# Substitutions in a minibinder against ferrous iron transport protein A

An arginine sits in a loop between a strand and a short helix on ferrous iron transport protein A from Myxococcia. The site around it includes that strand's exposed edge, a proline-rich loop and a further helix.

Target sequence: MPSASDSSAPTVALDSLRAGERAVIATVEAEGALAQRLADLGFLPGTPISLLRRAPLGDPISFWLRGCELCLRGREARTVRVLRS

Starting binder, 94 residues: EAEYEGYRVRLDVRDGVYVIRVTHRGRTRILVFADEDELKEFAREARRFLRREYGNNYPEIRREISRRARSEDERELLEVFLIVIRFLDELAAQ

The predicted pose of the binder on its target:
Amino acid sequence: MPSASDSSAPTVALDSLRAGERAVIATVEAEGALAQRLADLGFLPGTPISLLRRAPLGDPISFWLRGCELCLRGREARTVRVLRS
Amino acid sequence: EAEYEGYRVRLDVRDGVYVIRVTHRGRTRILVFADEDELKEFAREARRFLRREYGNNYPEIRREISRRARSEDERELLEVFLIVIRFLDELAAQ
């Protein structure tokens, strides 16, 4: 069986990464405008991303993606599925 | 767009999604909020946290962050939160 789909590899929610952990975007499960805005910012399958830090509140969470530091609320980050590197 | 003590703040709202870009010393942080309610919750929580931990007004909070932050990254992140709150408060007053 050709492995045309890599869906057999487990994905995790983006907000579950530890500080400094690297991953690759698998899918964005957000709906509507949020999904489109995240895609415009570079949240596309195959894009590398890493978790930089969590705010002192535990939320929002800072990420590094495509040369930019982005902060997402935990609820937003949860909609993004990634593959741990 | 507004500017506070060298921080430049820009809000971009598209289809109900709020993106706030804060630039300081050439470094940009991008904050994304799924809708207005998420933005309001963040502002409420951050304001409560900053008041509890650092002080009751902008100058006091700003001064205490500078004194007590453990790293430059932490200091700047907390200042970004304070700046965003100030920006949102000024927008609401218009």
């Amino acid at each position: 069986m050709p492995s045309a789909s890599d869906s057999s590899a487990p994905t995790v929610a983006l907000d579950s990464l530890r500080a400094g952990e690297r991953a690759v975007i698998a899918t964005v499960e957000a709906e509507g405008a949020l999904a489109q805005r995240l895609a415009d910012l570079g949240f596309l399958p195959g894009t590398p991303i890493s978790l930089l830090r969590r705010a002192p509140l535990g939320d929002p969470i800072s990420f590094w993606l495509r040369g930019c530091e982005l902060c997402l609320r935990g609820r937003e980050a949860r909609t993004v599925r990634v593959l741990r590197s | 767009e507004a500017e506070y003590e060298g921080y430049r703040v820009r809000l971009d709202v598209r289809d109900g999604v709020y993106v706030i870009r804060v630039t300081h010393r050439g470094r940009t942080r991008i904050l994304v909020f799924a809708d207005e309610d998420e933005l309001k919750e963040f502002a409420r929580e951050a304001r409560r946290f900053l008041r509890r931990e650092y002080g009751n007004n902008y100058p006091e909070i700003r001064r205490e962050i500078s004194r007590r932050a453990r790293s430059e990254d932490e200091r700047e992140l907390l200042e970004v939160f304070l700046i965003v709150i100030r920006f949102l408060d000024e927008l609401a007053a218009q």

All structures and outcomes here are computed predictions, not measurements.

The binder's fourth strand pairs with target E69 and C71, its first helix faces target R73, and its third helix lies against target R53, A55 and P56. Each mutant changes the baseline, the best binder so far, and is compared with it.

## V17→A + A34→S

Binder V17 packs against target A33, L34 and R37, while binder A34 touches target L34 and E76. I'd call this pair a predicted loser for binding. Serine keeps the old contacts, but A17 no longer reaches target L34, so lost hydrophobic packing may be the cost.

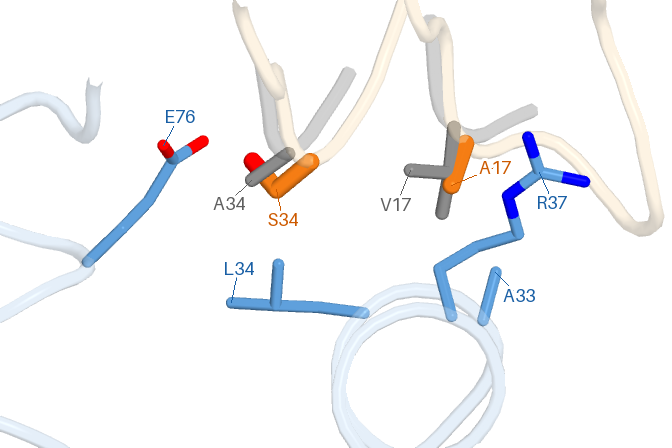
V17→A and A34→S near target A33, L34, R37 and E76, with old side chains gray, new ones orange and target residues blue. Here and below, any dashes link polar atoms that lie close in one sampled model; the text follows the consensus of the predictions, so the two can differ.

## A34→H + F42→E

Binder A34 hydrogen-bonds through its backbone to target E76, and F42, in the first helix, rests on target P60 and R73. With these substitutions, predicted affinity falls sharply. No reliable complex emerges. Histidine may crowd the loop, or glutamate may be a poor replacement for a ring against proline.

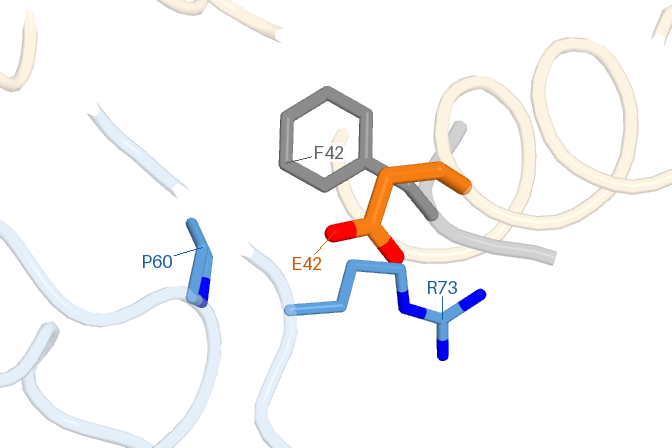
F42→E beside target P60 and R73.

## E38→D + F49→Y

In the first helix, binder E38 forms salt bridges with target R73 and R75, and F49 covers target P56 and L57. The predicted verdict is an improved binder. D38 keeps both bridges and packs against R73, while tyrosine preserves the ring's contacts. The shorter acid may fit more snugly, though either substitution could be responsible. Both enter the baseline.

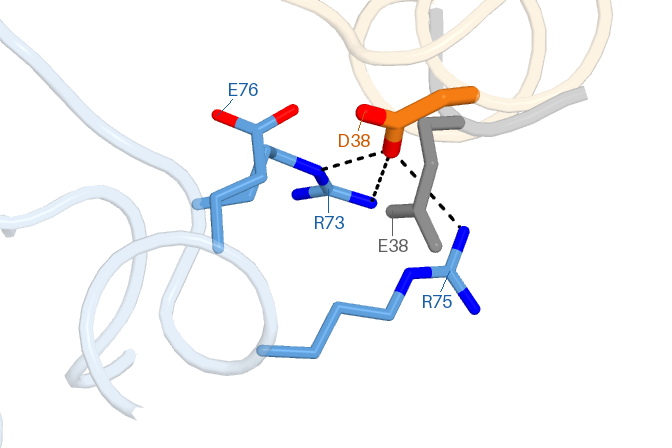
E38→D with target R73, R75 and E76.

## V19→Y + F33→Q

Binder V19 touches target R37, and F33, ending the fourth strand, lies against target R73. This pair strongly disfavors binding in the prediction. The binder has no dependable placement, perhaps because tyrosine is too bulky or glutamine too polar.

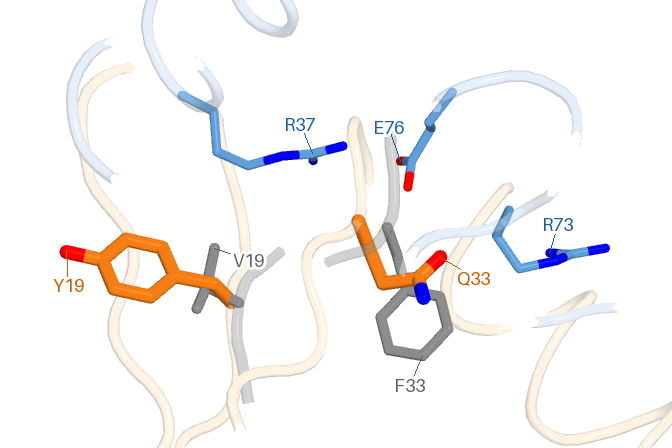
V19→Y and F33→Q among target R37, R73 and E76.

## D15→G + D73→E

Binder D15, in a loop, grazes target A33, while binder D73 forms a salt bridge with target R53. I'd call the pair neutral for predicted binding. Glycine remains peripheral, and E73 touches R53 without the bridge, suggesting that this ion pair is dispensable. The baseline stands.

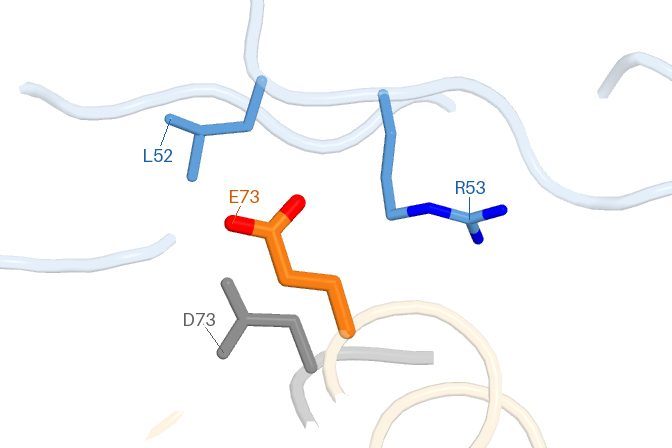
D73→E near target L52 and R53.

## D15→H + V19→M + R21→N + F81→M

Binder D15 skims target A33, V19 and R21 sit by target R37, and F81 packs on target A55 and P60. With all four replaced, modelled affinity falls. N21 removes a like-charge approach and M19 reaches target L41, but M81 makes only glancing contact and binder V17 loses target L34. The lost packing may outweigh the gains.

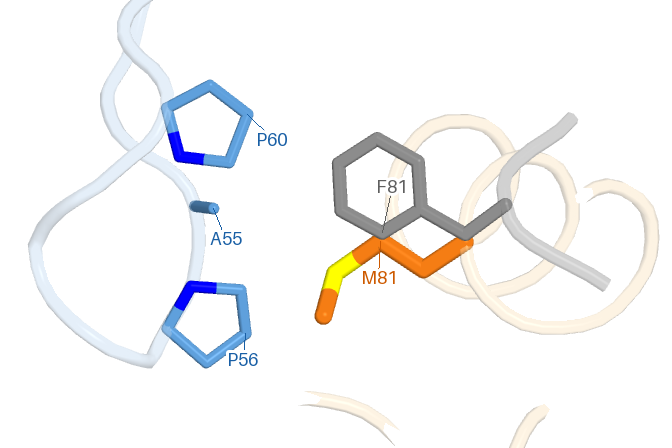
F81→M near target A55, P56 and P60.

## D12→L + F33→K + A34→R + F81→I

Binder D12 pairs with target R37, F33 meets target R73, A34 meets target E76, and F81 covers target A55 and P60. The predicted verdict is a severely impaired binder. No trustworthy pose remains. Removing an acid and adding positive charges near the target's arginines is a plausible cause.

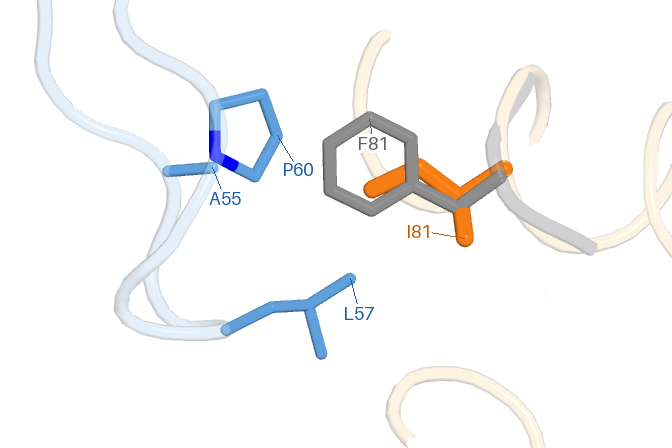
F81→I near target A55, L57 and P60.

## D15→G + E74→D

Binder D15 only brushes target A33, and E74, in the third helix, has no consistent partner. These substitutions have a neutral influence on computed binding. Neither new residue engages the target further, as suits positions on the rim, and neither is retained.

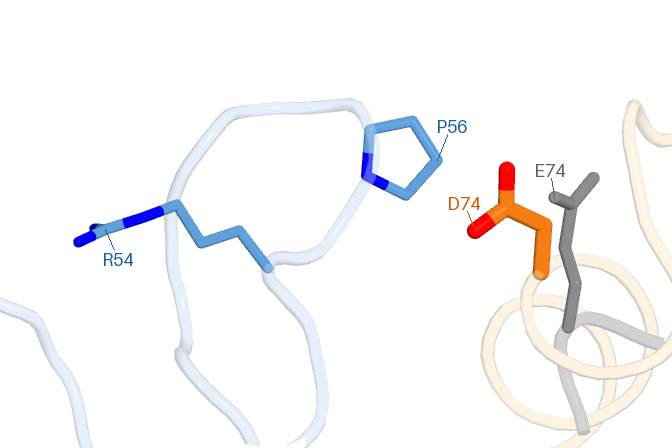
E74→D near target R54 and P56.

## F33→D + L78→V

Binder F33 lies on target R73, and L78, in the third helix, on target P56. I'd call this mutant a heavy predicted loser. Its placement is uncertain. Aspartate could in principle pair with arginine, but both substitutions remove nonpolar surface, which may matter more.

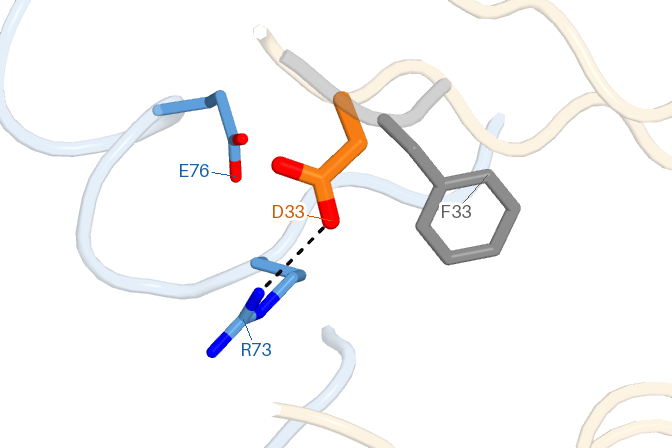
F33→D beside target R73 and E76.

## L31→I + F42→N

Binder L31 packs on target C71, and F42 spans target P60 and R73. With this pair, expected affinity drops steeply. I31 keeps its contact. N42 hydrogen-bonds to R73 but leaves P60, and binder E41 loses its salt bridge to R73. The hydrogen bond seems a poor trade for the ring, although isoleucine may share the blame.

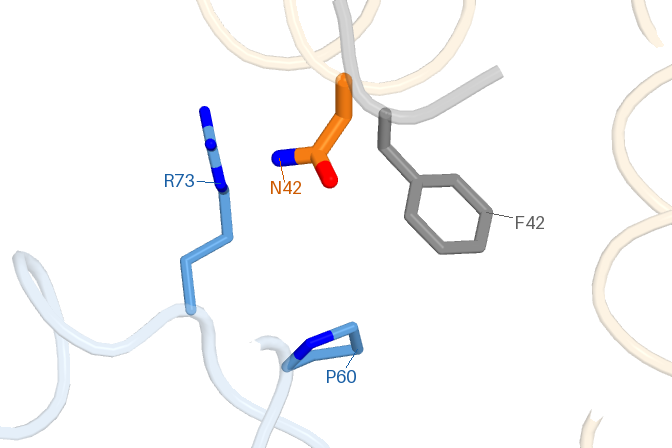
F42→N with target P60 and R73.

## V19→I + R29→E + D73→E + L78→A

Binder V19 contacts target R37, R29 pairs with target E69, D73 pairs with target R53, and L78 rests on target P56. The predicted verdict is a badly impaired binder. I19 keeps its contact, but E29 puts negative charge beside E69, E73 hardly reaches R53, and A78 loses P56. Since D73→E was tolerated earlier, repulsion and lost proline packing are likelier causes.

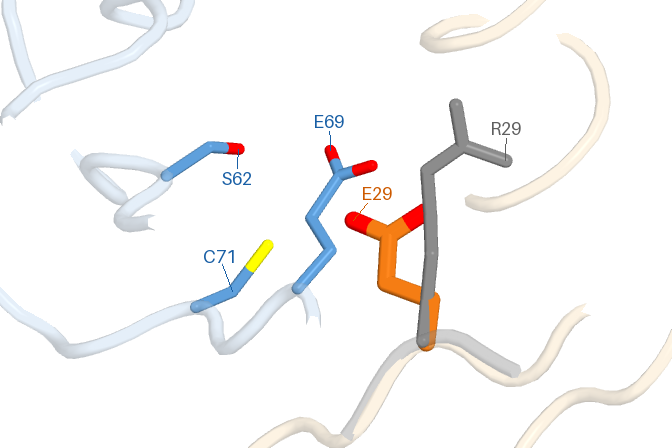
R29→E near target S62, E69 and C71.

## D12→W + I30→A + D38→W + Y49→N

Binder D12 and D38 pair with target arginines, I30 packs on target L70 in the strand pairing, and Y49 covers target P56 and L57. The set strongly disfavors modelled binding. No credible complex forms, and with acids and packing residues removed together, the cause cannot be narrowed down.

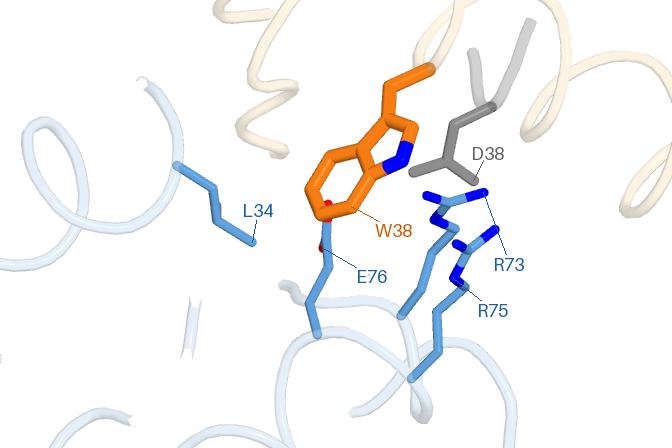
D38→W among target L34, R73, R75 and E76.

## Y4→I + R10→E + R29→L + L77→M

Binder Y4 and R10 make no lasting target contact. Binder R29 pairs with target E69 but sits near the like-charged target R53, which binder L77 touches. I'd call this set a predicted winner for binding.

L29 packs on target E69 and C71, and M77 reaches target A55 as well as R53. Binder D73 gains a backbone hydrogen bond with R53, and binder E76 a salt bridge. Removing the neighboring positive charge may let R53 settle against the third helix, though no substitution is tested alone. All four join the baseline.

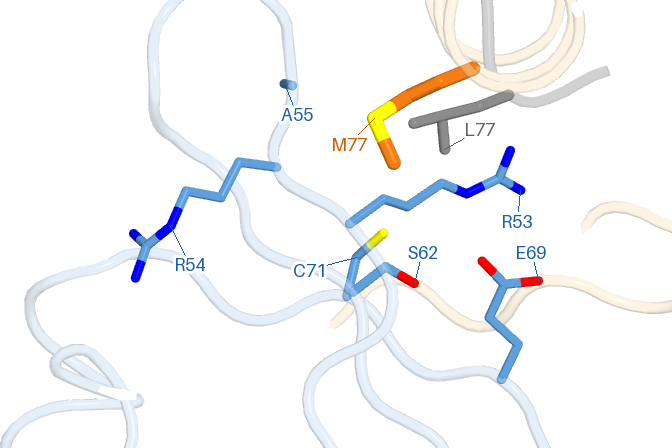
L77→M with target R53, R54, A55, S62, E69 and C71.

## D37→E + F81→I

Binder D37, in the first helix, has no regular partner, and F81 packs on target A55 and P60. With this pair, predicted affinity stays about where it was. E37 remains unengaged and I81 makes lighter contact, while binder M77 picks up target C71, possibly compensating. The baseline is unchanged.

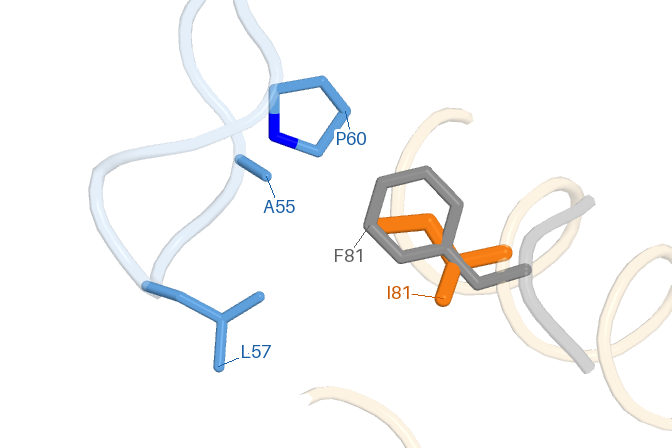
F81→I alongside target A55, L57 and P60.

## V17→W + V32→K

Binder V17 sits against the target helix carrying L34 and R37, while V32 pairs with the backbone of target C71 and packs on target L72. The computed verdict is a greatly impaired binder. Tryptophan reaches target L38 and L41, but binder D12 and R14 lose their hold on R37. K32 keeps the backbone pairing yet lies against target L41 and L70. Crowding and a charge among leucines probably outweigh the added contact.

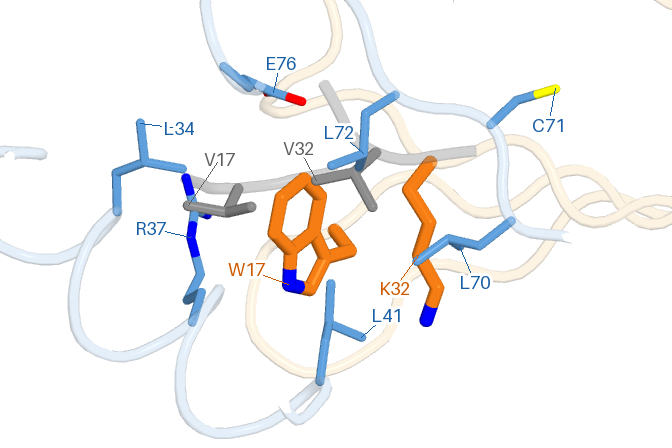
V17→W and V32→K among target L34, R37, L41, L70, C71, L72 and E76.

## L29→I + F33→K

Binder L29 packs on target E69 and C71, and F33 on target R73. The pair disfavors predicted binding. I29 loses C71, as does binder L31, and K33 finds no stable contact. Repulsion between lysine and R73 may loosen this stretch, though branching at position 29 could also contribute.

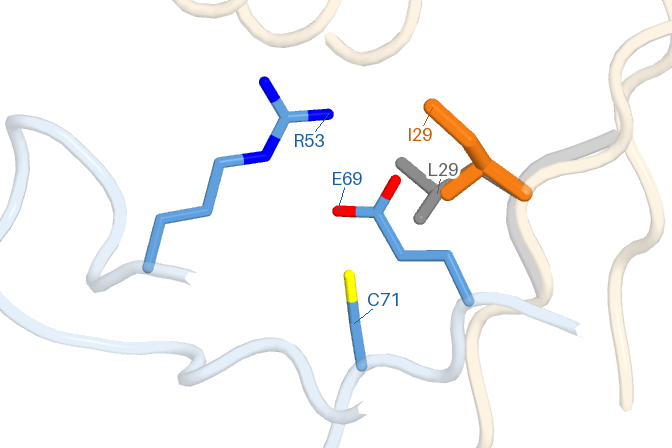
L29→I near target R53, E69 and C71.

## D12→I + V32→I + F33→L + F42→A

Binder D12 pairs with target R37, V32 touches target L72, and F33 and F42 both contact target R73. I'd call this combination a major predicted loser. No convincing pose results. Losing the ring at 42 is a suspect, since the other replacements there also came in much poorer mutants.

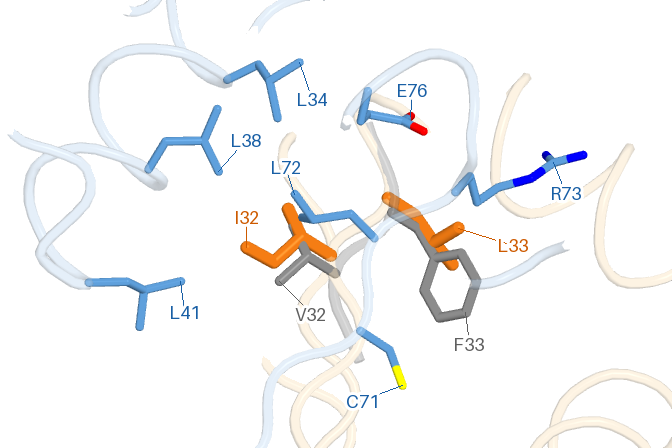
V32→I and F33→L among target L34, L38, L41, C71, L72, R73 and E76.

## F33→L + E76→Q

Binder F33 packs on target R73, and binder E76 forms a salt bridge with target R53. With this pair, expected affinity is essentially unchanged. Leucine keeps the R73 contact, suggesting that a nonpolar side chain suffices and that F33→L alone does not explain the previous mutant. Q76 gives up the bridge at little apparent cost. The baseline stands.

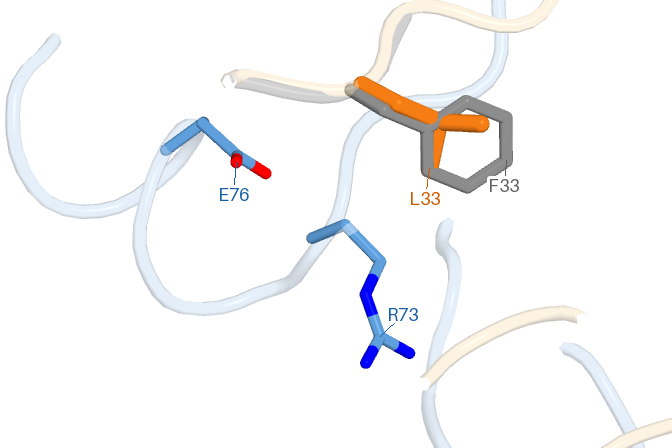
F33→L beside target R73 and E76.

## What the target wants

The best design carries Y4→I + R10→E + R29→L + E38→D + F49→Y + L77→M. It has a confidently modelled interface and is predicted to bind better than the starting binder.

Final sequence: EAEIEGYRVELDVRDGVYVIRVTHRGRTLILVFADEDDLKEFAREARRYLRREYGNNYPEIRREISRRARSEDEREMLEVFLIVIRFLDELAAQ

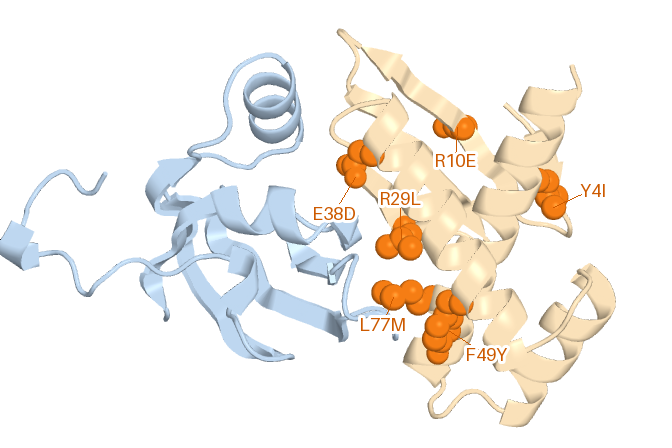
The final complex, with the target pale blue, the binder pale orange and the side chains changed from the start as orange spheres.

The predictions favor a strand paired with target E69 and C71 through binder I30 and V32, with nonpolar side chains along it, including leucine at 29. Around target R73 they favor phenylalanine at binder 42, phenylalanine or leucine at 33, and acids at 38, 41 and 45. The target's A55–P60 loop suits hydrophobic cover from binder Y49, M77, L78 and F81, although isoleucine is tolerated at 81. Against the target's L34–R37 helix, the favored arrangement keeps valines at binder 17 and 19 and aspartate at 12.

Because the substitutions come in groups, these preferences are inferences. Individual salt bridges to target R53 appear optional. The predictions argue against polar or charged residues at binder 33 and 42, an acid at 29, lysine at 32, a shorter side chain at 78, and bulky residues at 17, 19 or 34.